Researcher: The target is the UspA domain-containing protein from Pteriomorphia, possibly one domain of it.
Target sequence: MAEETPESRLSKNVVIAYDGSEHAKNAVKFYAEKLHMPGDHVFLVYSVEVSDVIQQGKVQSAPFSMDPEVFKDLVQKEVKRIQGELIEFAKYLRAMKLEGTVKSTHAQKPGEGILNIAKEVNASLIITGSRGQSKLRRTFLGSVSDYVMHHSPVPVLVCRREN
Starting binder, a nanobody: EVQLQASGGGLVQAGGSLRLSCAASGSKSSSFDTAWYRQSPGKERELVAKSDKKSTDLADSVKGRFTISNDAAKNTVDLQMNSLKPEDTAVYYCNAEWLSSPPGNNDLPVVWGQGTQVTVSS

Backbone model:
Amino acid sequence: MAEETPESRLSKNVVIAYDGSEHAKNAVKFYAEKLHMPGDHVFLVYSVEVSDVIQQGKVQSAPFSMDPEVFKDLVQKEVKRIQGELIEFAKYLRAMKLEGTVKSTHAQKPGEGILNIAKEVNASLIITGSRGQSKLRRTFLGSVSDYVMHHSPVPVLVCRREN
Amino acid sequence: EVQLQASGGGLVQAGGSLRLSCAASGSKSSSFDTAWYRQSPGKERELVAKSDKKSTDLADSVKGRFTISNDAAKNTVDLQMNSLKPEDTAVYYCNAEWLSSPPGNNDLPVVWGQGTQVTVSS
């Protein structure tokens, strides 16, 4: 029994974990130069780690006695920061001449956020950058790539900093 | 979900004029400016003109010849091209330059769609 050829599925959805860092940009460049096919739709996904201070309401309201107005200001500032990042990411996607969508999500583990979006958009491929040490010892939010590799139902490409 | 579609291209002799239209569907136009791009064979897509509240941001190569305007009744952003030159031959696209998140949805699409061919004969 013959299956329908791959051409009958003209487009694929690709999720690229993206935070505007140099490593994330290198992953997008690699995709654009080496993997991109006409008809692809790229999702640049900004997965934001939930902060105990801002995102878990129980922390802000009870244990820490934070002034409700201060909490509201912090949340509003974070929302505006994220929106500003998404606007810049859309400019980048457009500059790369790619068709796609810039999305944000919040999760306790950023890798979960990436997988949740990948399911939502029926992604065929997930691409992550390998985060090098740009400073401190928080080397590898490569816990994103580790998490995604271990839990992804679709192929994962981890793009290293340089060849 | 915002979709922008370019139309109005054609064949014209050097020195002639054309008017392109960018139609928006499903849009909340206050969240973005419309931008016109073009792509000549063998070249990268380049920004030509961007609509904004005050005026326009025009590429140097088209200043004085192209004008961008809004038609609120048709919900289009038009590009009037005068004094056309052979080097203006390209596929012209329109796209969104986001200013803020769309109401009710923070996803920012970047969709090029089909462009409209402009051919200027010498």

Modeller: Nothing here was tested in the laboratory; the structures and every effect on binding are a model's predictions.

Researcher: Counting straight along the chain, the first change is in the binder's CDR3: glutamate 97 to glutamine. How does it do?

Modeller: It scores above the starting design and becomes the current lead. Glu97 forms a salt bridge with the target's Arg94. Gln97 gives that up, but its side chain hydrogen-bonds to the backbone of the target's Ile87 and lies against Ala90 and Lys91. The wider contact along this helix may repay the lost charge pair.

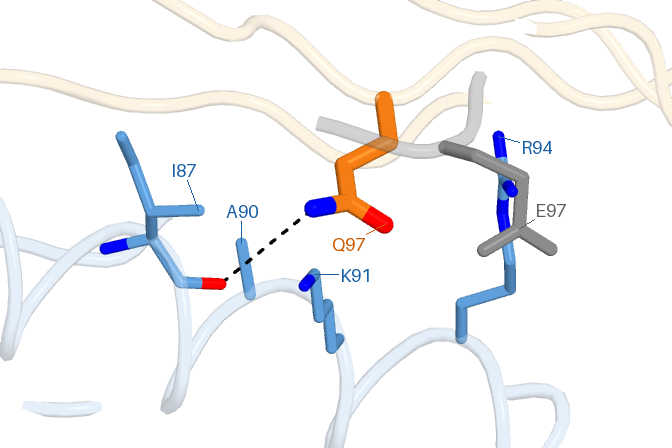
Glutamate 97 to glutamine, with the old side chain gray, the new one orange and the target's Ile87, Ala90, Lys91 and Arg94 blue; the old binder is laid onto the new pose. Here and below, any dashes link polar atoms that lie close in one sampled model; the text follows the consensus of the predictions, so the two can differ.

Researcher: Next, two neighbours in CDR3: asparagine 106 to leucine and aspartate 107 to glutamate.

Modeller: Predicted binding is far weaker, so the lead stays. In the lead, Asn106 rests on the target's Leu86 and hydrogen-bonds to Ser104, while Asp107 forms a salt bridge with Lys103. The model can't place either new residue reliably, so the contacts don't explain the drop, and the two changes can't be separated.

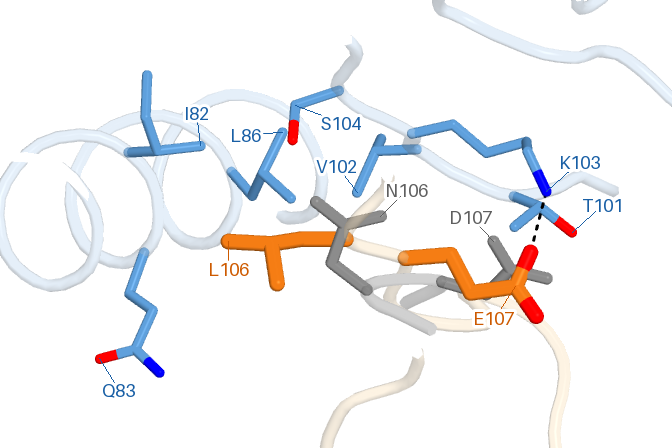
Asparagine 106 to leucine and aspartate 107 to glutamate, near the target's Ile82, Gln83, Leu86, Thr101, Val102, Lys103 and Ser104.

Researcher: Round three makes four changes in CDR3: glutamine 97 to leucine, asparagine 105 to arginine, asparagine 106 to leucine and leucine 108 to alanine.

Modeller: Together they are predicted to improve binding, and all four carry forward. Leu97 touches Ala90, Lys91 and Arg94 on the target. Arg105, where asparagine had no steady contact, pairs with Glu120, although it also sits near the like-charged Lys103. Leu106 settles on Ile82 and Gln83, and its backbone hydrogen-bonds to Ser104. Ala108 gives up contact with Ile87 but keeps Leu86 and the backbone hydrogen bond to Val102. The added greasy contact and the new charge pair may both help, but nothing here divides the credit. It does show that Leu106 is acceptable in this company.

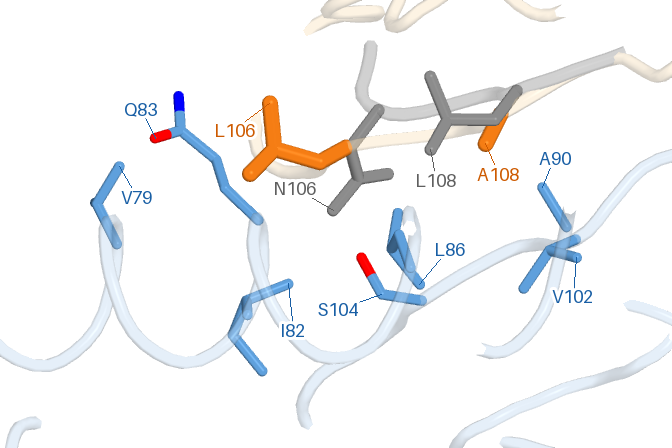
Asparagine 106 to leucine and leucine 108 to alanine, with the target's Val79, Ile82, Gln83, Leu86, Ala90, Val102 and Ser104.

Researcher: Now leucine 106 to isoleucine, with alanine 108 to glutamine.

Modeller: This pair scores far below the current lead and is dropped. Ile106 keeps its backbone hydrogen bonds to the target's Ser104 and shifts from Ile82 towards Leu86. Gln108 trades Leu86 for Ala90 but holds the backbone bond to Val102. One possible reason is that a longer, polar side chain at 108 suits this mostly greasy patch poorly, but the pair alone can't settle that.

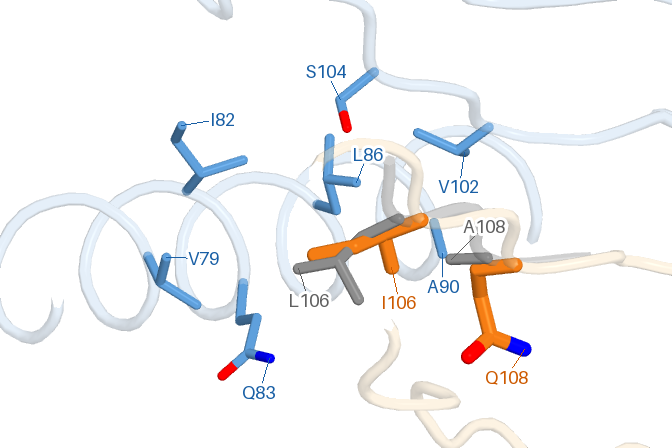
Leucine 106 to isoleucine and alanine 108 to glutamine, beside the target's Val79, Ile82, Gln83, Leu86, Ala90, Val102 and Ser104.

Researcher: The same two positions again: leucine 106 to tyrosine and alanine 108 to valine.

Modeller: A predicted loss, so the lead holds. Tyr106 reaches the target's Val79 and Gln83 and keeps the backbone bonds to Ser104. Val108 touches Leu86, Ile87 and Ala90, more than alanine does. The contacts therefore don't account for the result: more of them come with a weaker prediction.

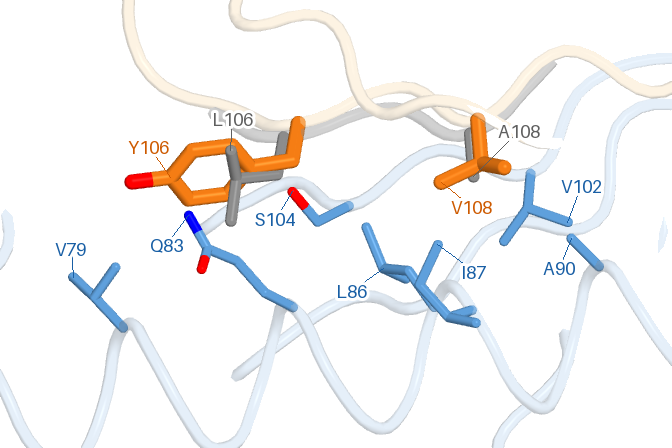
Leucine 106 to tyrosine and alanine 108 to valine, with the target's Val79, Gln83, Leu86, Ile87, Ala90, Val102 and Ser104.

Researcher: This round pairs a CDR1 change, aspartate 33 to glutamate, with proline 109 to histidine in CDR3.

Modeller: It is predicted to boost binding, and both changes join the lead. Glu33 preserves the salt bridge with the target's Arg94. His109 still rests on Thr101 and adds a hydrogen bond to it, which proline's side chain can't offer. That bond may contribute, but the two changes were never tried apart.

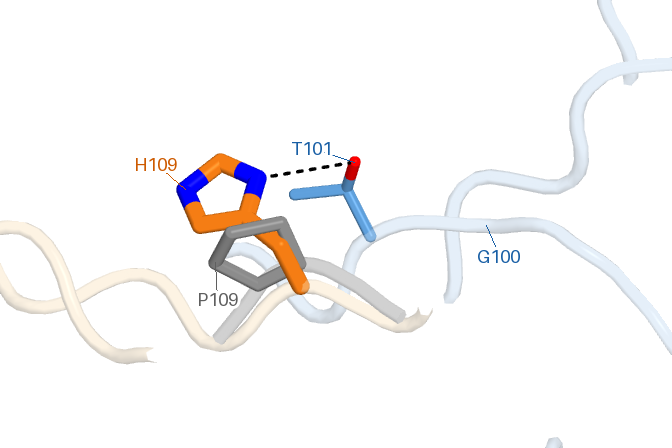
Proline 109 to histidine, beside the target's Gly100 and Thr101.

Researcher: What about arginine 105 to isoleucine together with aspartate 107 to glutamate?

Modeller: No real difference, so the lead stays as it is. Ile105 loses the salt bridge with the target's Glu120 and only grazes Ser104. Glu107 keeps the salt bridge with Lys103 and also touches Thr101. Perhaps holding that charge pair offsets the loss at 105. Either way, glutamate 107 is tolerated here.

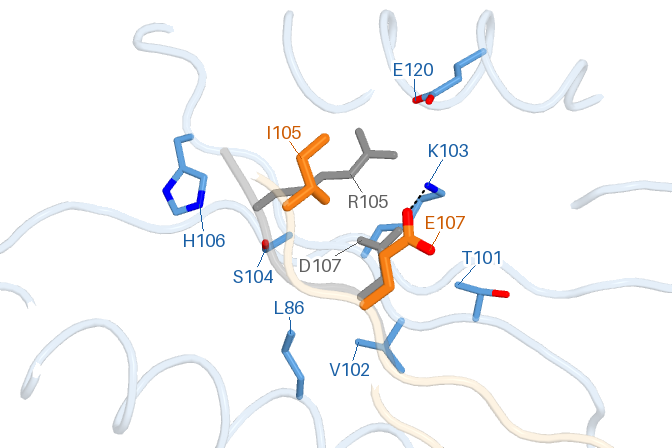
Arginine 105 to isoleucine and aspartate 107 to glutamate, near the target's Leu86, Thr101, Val102, Lys103, Ser104, His106 and Glu120.

Researcher: Then four at once: phenylalanine 32 to threonine in CDR1, and leucine 97 to aspartate, glycine 104 to arginine and arginine 105 to tyrosine in CDR3.

Modeller: Predicted binding is much weaker, and none is kept. In the lead, Phe32 rests on the target's Ile87, Leu97 on Arg94, and Arg105 pairs with Glu120. None of the replacements gets a reliable position, so the cause can't be read from contacts or pinned on one change.

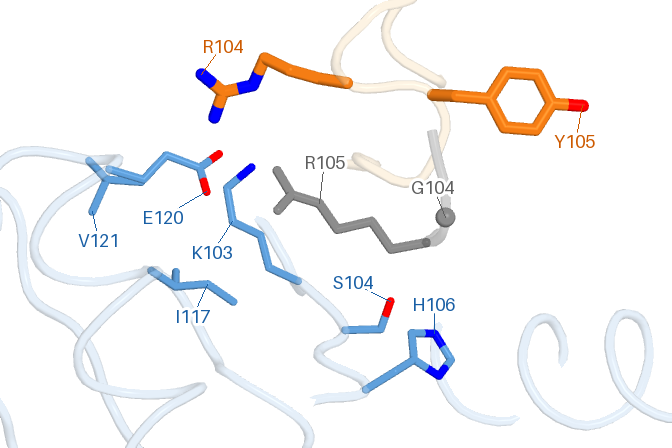
Glycine 104 to arginine and arginine 105 to tyrosine, laid onto the earlier design's pose, with the target's Lys103, Ser104, His106, Ile117, Glu120 and Val121.

Researcher: Leucine 106 to isoleucine again, this time alone?

Modeller: It scores level with the current lead, which stays. Ile106 keeps the backbone bonds to the target's Ser104 and touches Val79, Gln83 and Leu86 in place of Ile82 and Gln83. The two side chains are similarly greasy, which fits the even result. It also shifts suspicion for the earlier large loss towards glutamine 108, though the lead has changed slightly since then.

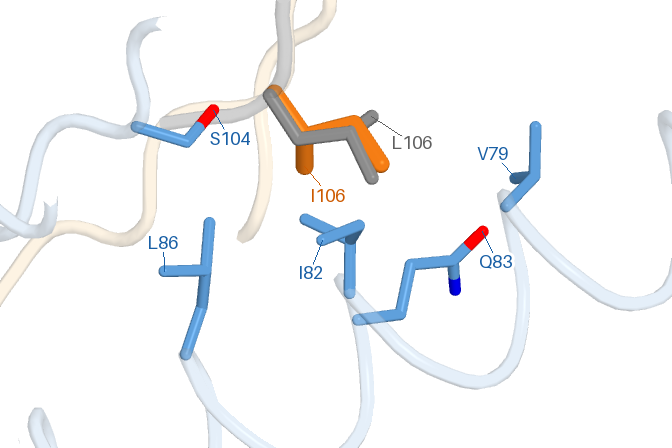
Leucine 106 to isoleucine, with the target's Val79, Ile82, Gln83, Leu86 and Ser104.

Researcher: Two more in CDR3: asparagine 95 to tryptophan and leucine 97 to lysine.

Modeller: The pair is predicted to impair binding severely, and the lead is unchanged. The binder takes up a different pose. Asn95 had contacted and hydrogen-bonded to the target's Arg94; Trp95 has no steady contact. Lys97 only brushes Gln83 and Ile87. A positive charge at 97 may be unwelcome near Lys91 and Arg94, but tryptophan's share is unknown.

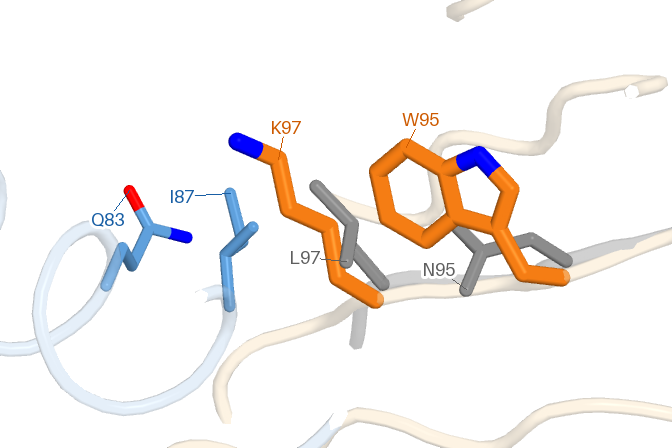
Asparagine 95 to tryptophan and leucine 97 to lysine, with the old binder laid onto the new pose and the target's Gln83 and Ile87 drawn.

Researcher: And aspartate 107 to alanine with alanine 108 to phenylalanine?

Modeller: This scores below the current lead and goes no further. Ala107 can't form the salt bridge with the target's Lys103. Phe108 gains Ile87 alongside Leu86, while the binder's Leu99 and Arg105 lose their contacts with Gln83 and Ser104. The missing charge pair is a plausible cause, but the bulk at 108 may matter as well.

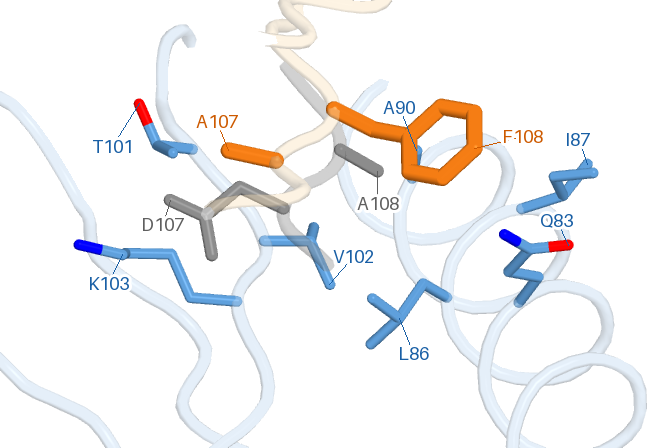
Aspartate 107 to alanine and alanine 108 to phenylalanine, beside the target's Gln83, Leu86, Ile87, Ala90, Thr101, Val102 and Lys103.

Researcher: A single change: glycine 104 to leucine.

Modeller: Predicted binding is about the same, so the lead remains. Gly104 barely meets the target's His106, and Leu104 finds no steady contact. A side chain that touches nothing would be expected to matter little.

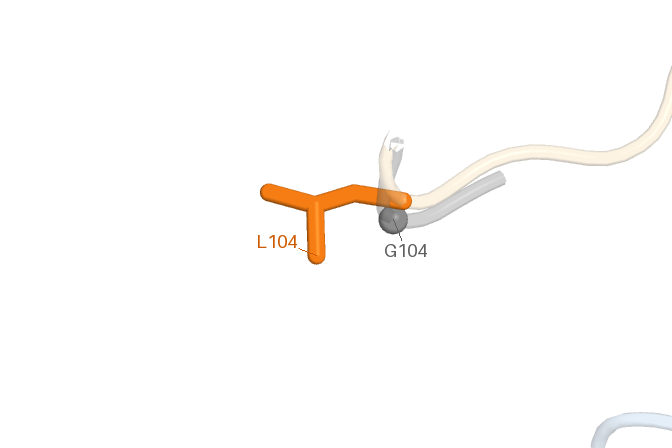
Glycine 104 to leucine, with no target residue close enough to be drawn.

Researcher: Another single one: valine 110 to glycine, near the end of CDR3.

Modeller: Predicted to diminish binding, and not kept. Val110 lies against the target's Ala90, Leu93 and Arg94, and shares a backbone hydrogen bond with Gly100. Gly110 only skims Glu99 and Gly100. Nearby, the binder's Trp112 loses its side-chain bond to the backbone of Leu98. Removing a greasy side chain from this spot is the likely reason.

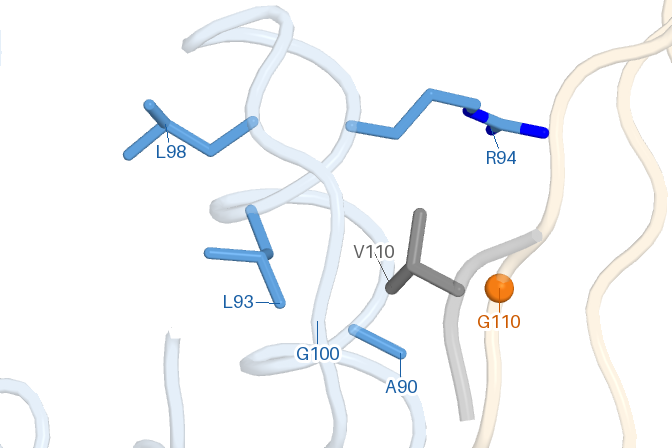
Valine 110 to glycine, with the target's Ala90, Leu93, Arg94, Leu98 and Gly100.

Researcher: Leucine 106 to proline?

Modeller: Again no clear change, and the lead stands. Pro106 loses the backbone hydrogen bonds to the target's Ser104 but rests on Ile82, Gln83 and Leu86. The extra greasy contact may make up for the lost bonds.

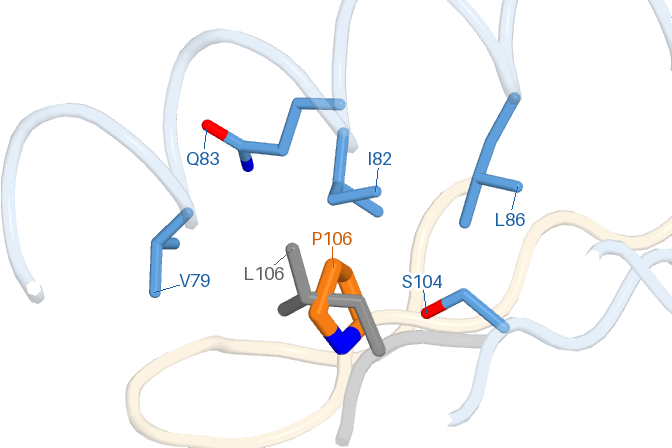
Leucine 106 to proline, near the target's Val79, Ile82, Gln83, Leu86 and Ser104.

Researcher: Next, leucine 97 to methionine and leucine 99 to isoleucine, both in CDR3.

Modeller: A predicted gain, and the pair becomes the current lead. Met97 touches the target's Ala90, Lys91 and Arg94, where Leu97 met only Arg94. Ile99 does less than Leu99, just grazing Leu86 and Ile87. Asn95 loses its hydrogen bond to Arg94, and His109 its contact with Thr101. Methionine's broader greasy contact may outweigh these losses, though the two changes were not separated.

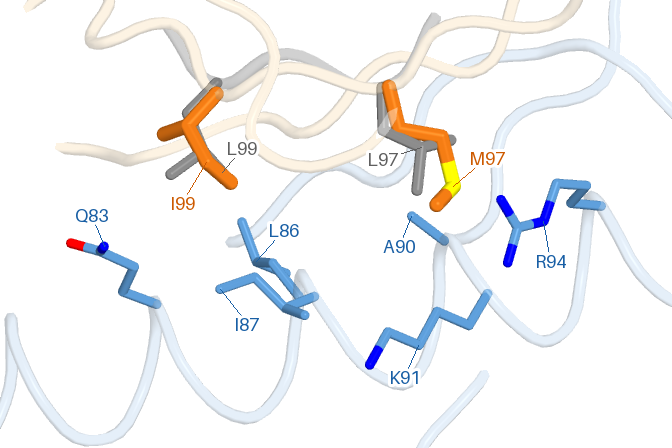
Leucine 97 to methionine and leucine 99 to isoleucine, with the target's Gln83, Leu86, Ile87, Ala90, Lys91 and Arg94.

Researcher: Which design ends up best overall?

Modeller: That last one, predicted to bind far more strongly than the starting design.
Final sequence: EVQLQASGGGLVQAGGSLRLSCAASGSKSSSFETAWYRQSPGKERELVAKSDKKSTDLADSVKGRFTISNDAAKNTVDLQMNSLKPEDTAVYYCNAMWISSPPGRLDAHVVWGQGTQVTVSS

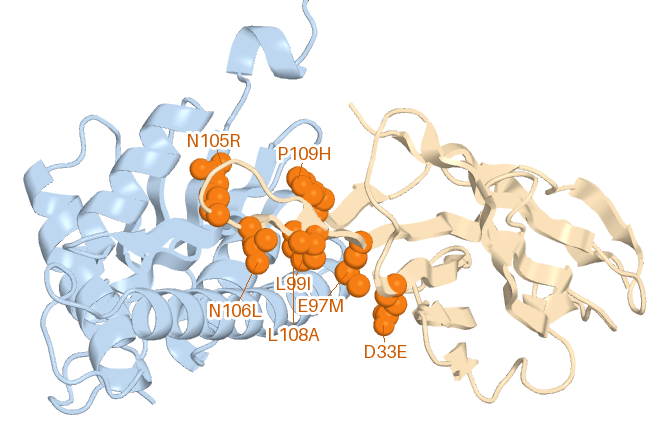
The whole final complex, with the target pale blue, the binder pale orange and the side chains that differ from the start shown as orange spheres.

Researcher: So what does this target want from a binder?

Modeller: The predictions favor a mostly greasy CDR3 surface against the target's helices, with charges placed at its edges.

At 97, an uncharged side chain that spreads over Ala90, Lys91 and Arg94 does best, and methionine is in the final design. Aspartate and lysine there both came with large losses, though in company.

Position 106 accepts leucine, isoleucine or proline about equally. Keep 108 small: glutamine, valine and phenylalanine all accompanied losses, though never alone. Keep valine at 110, where glycine alone was worse.

An acid at 107 can pair with Lys103. Aspartate is the safer choice, since glutamate was level in one round and part of a large loss in another. An acid at 33 can pair with Arg94. Arginine 105 pairs with Glu120, but looks dispensable when isoleucine 105 comes with glutamate 107. Position 104 makes little contact, so leucine there changes nothing.

Finally, be wary of tryptophan at 95, which appeared only in a round where the whole pose moved.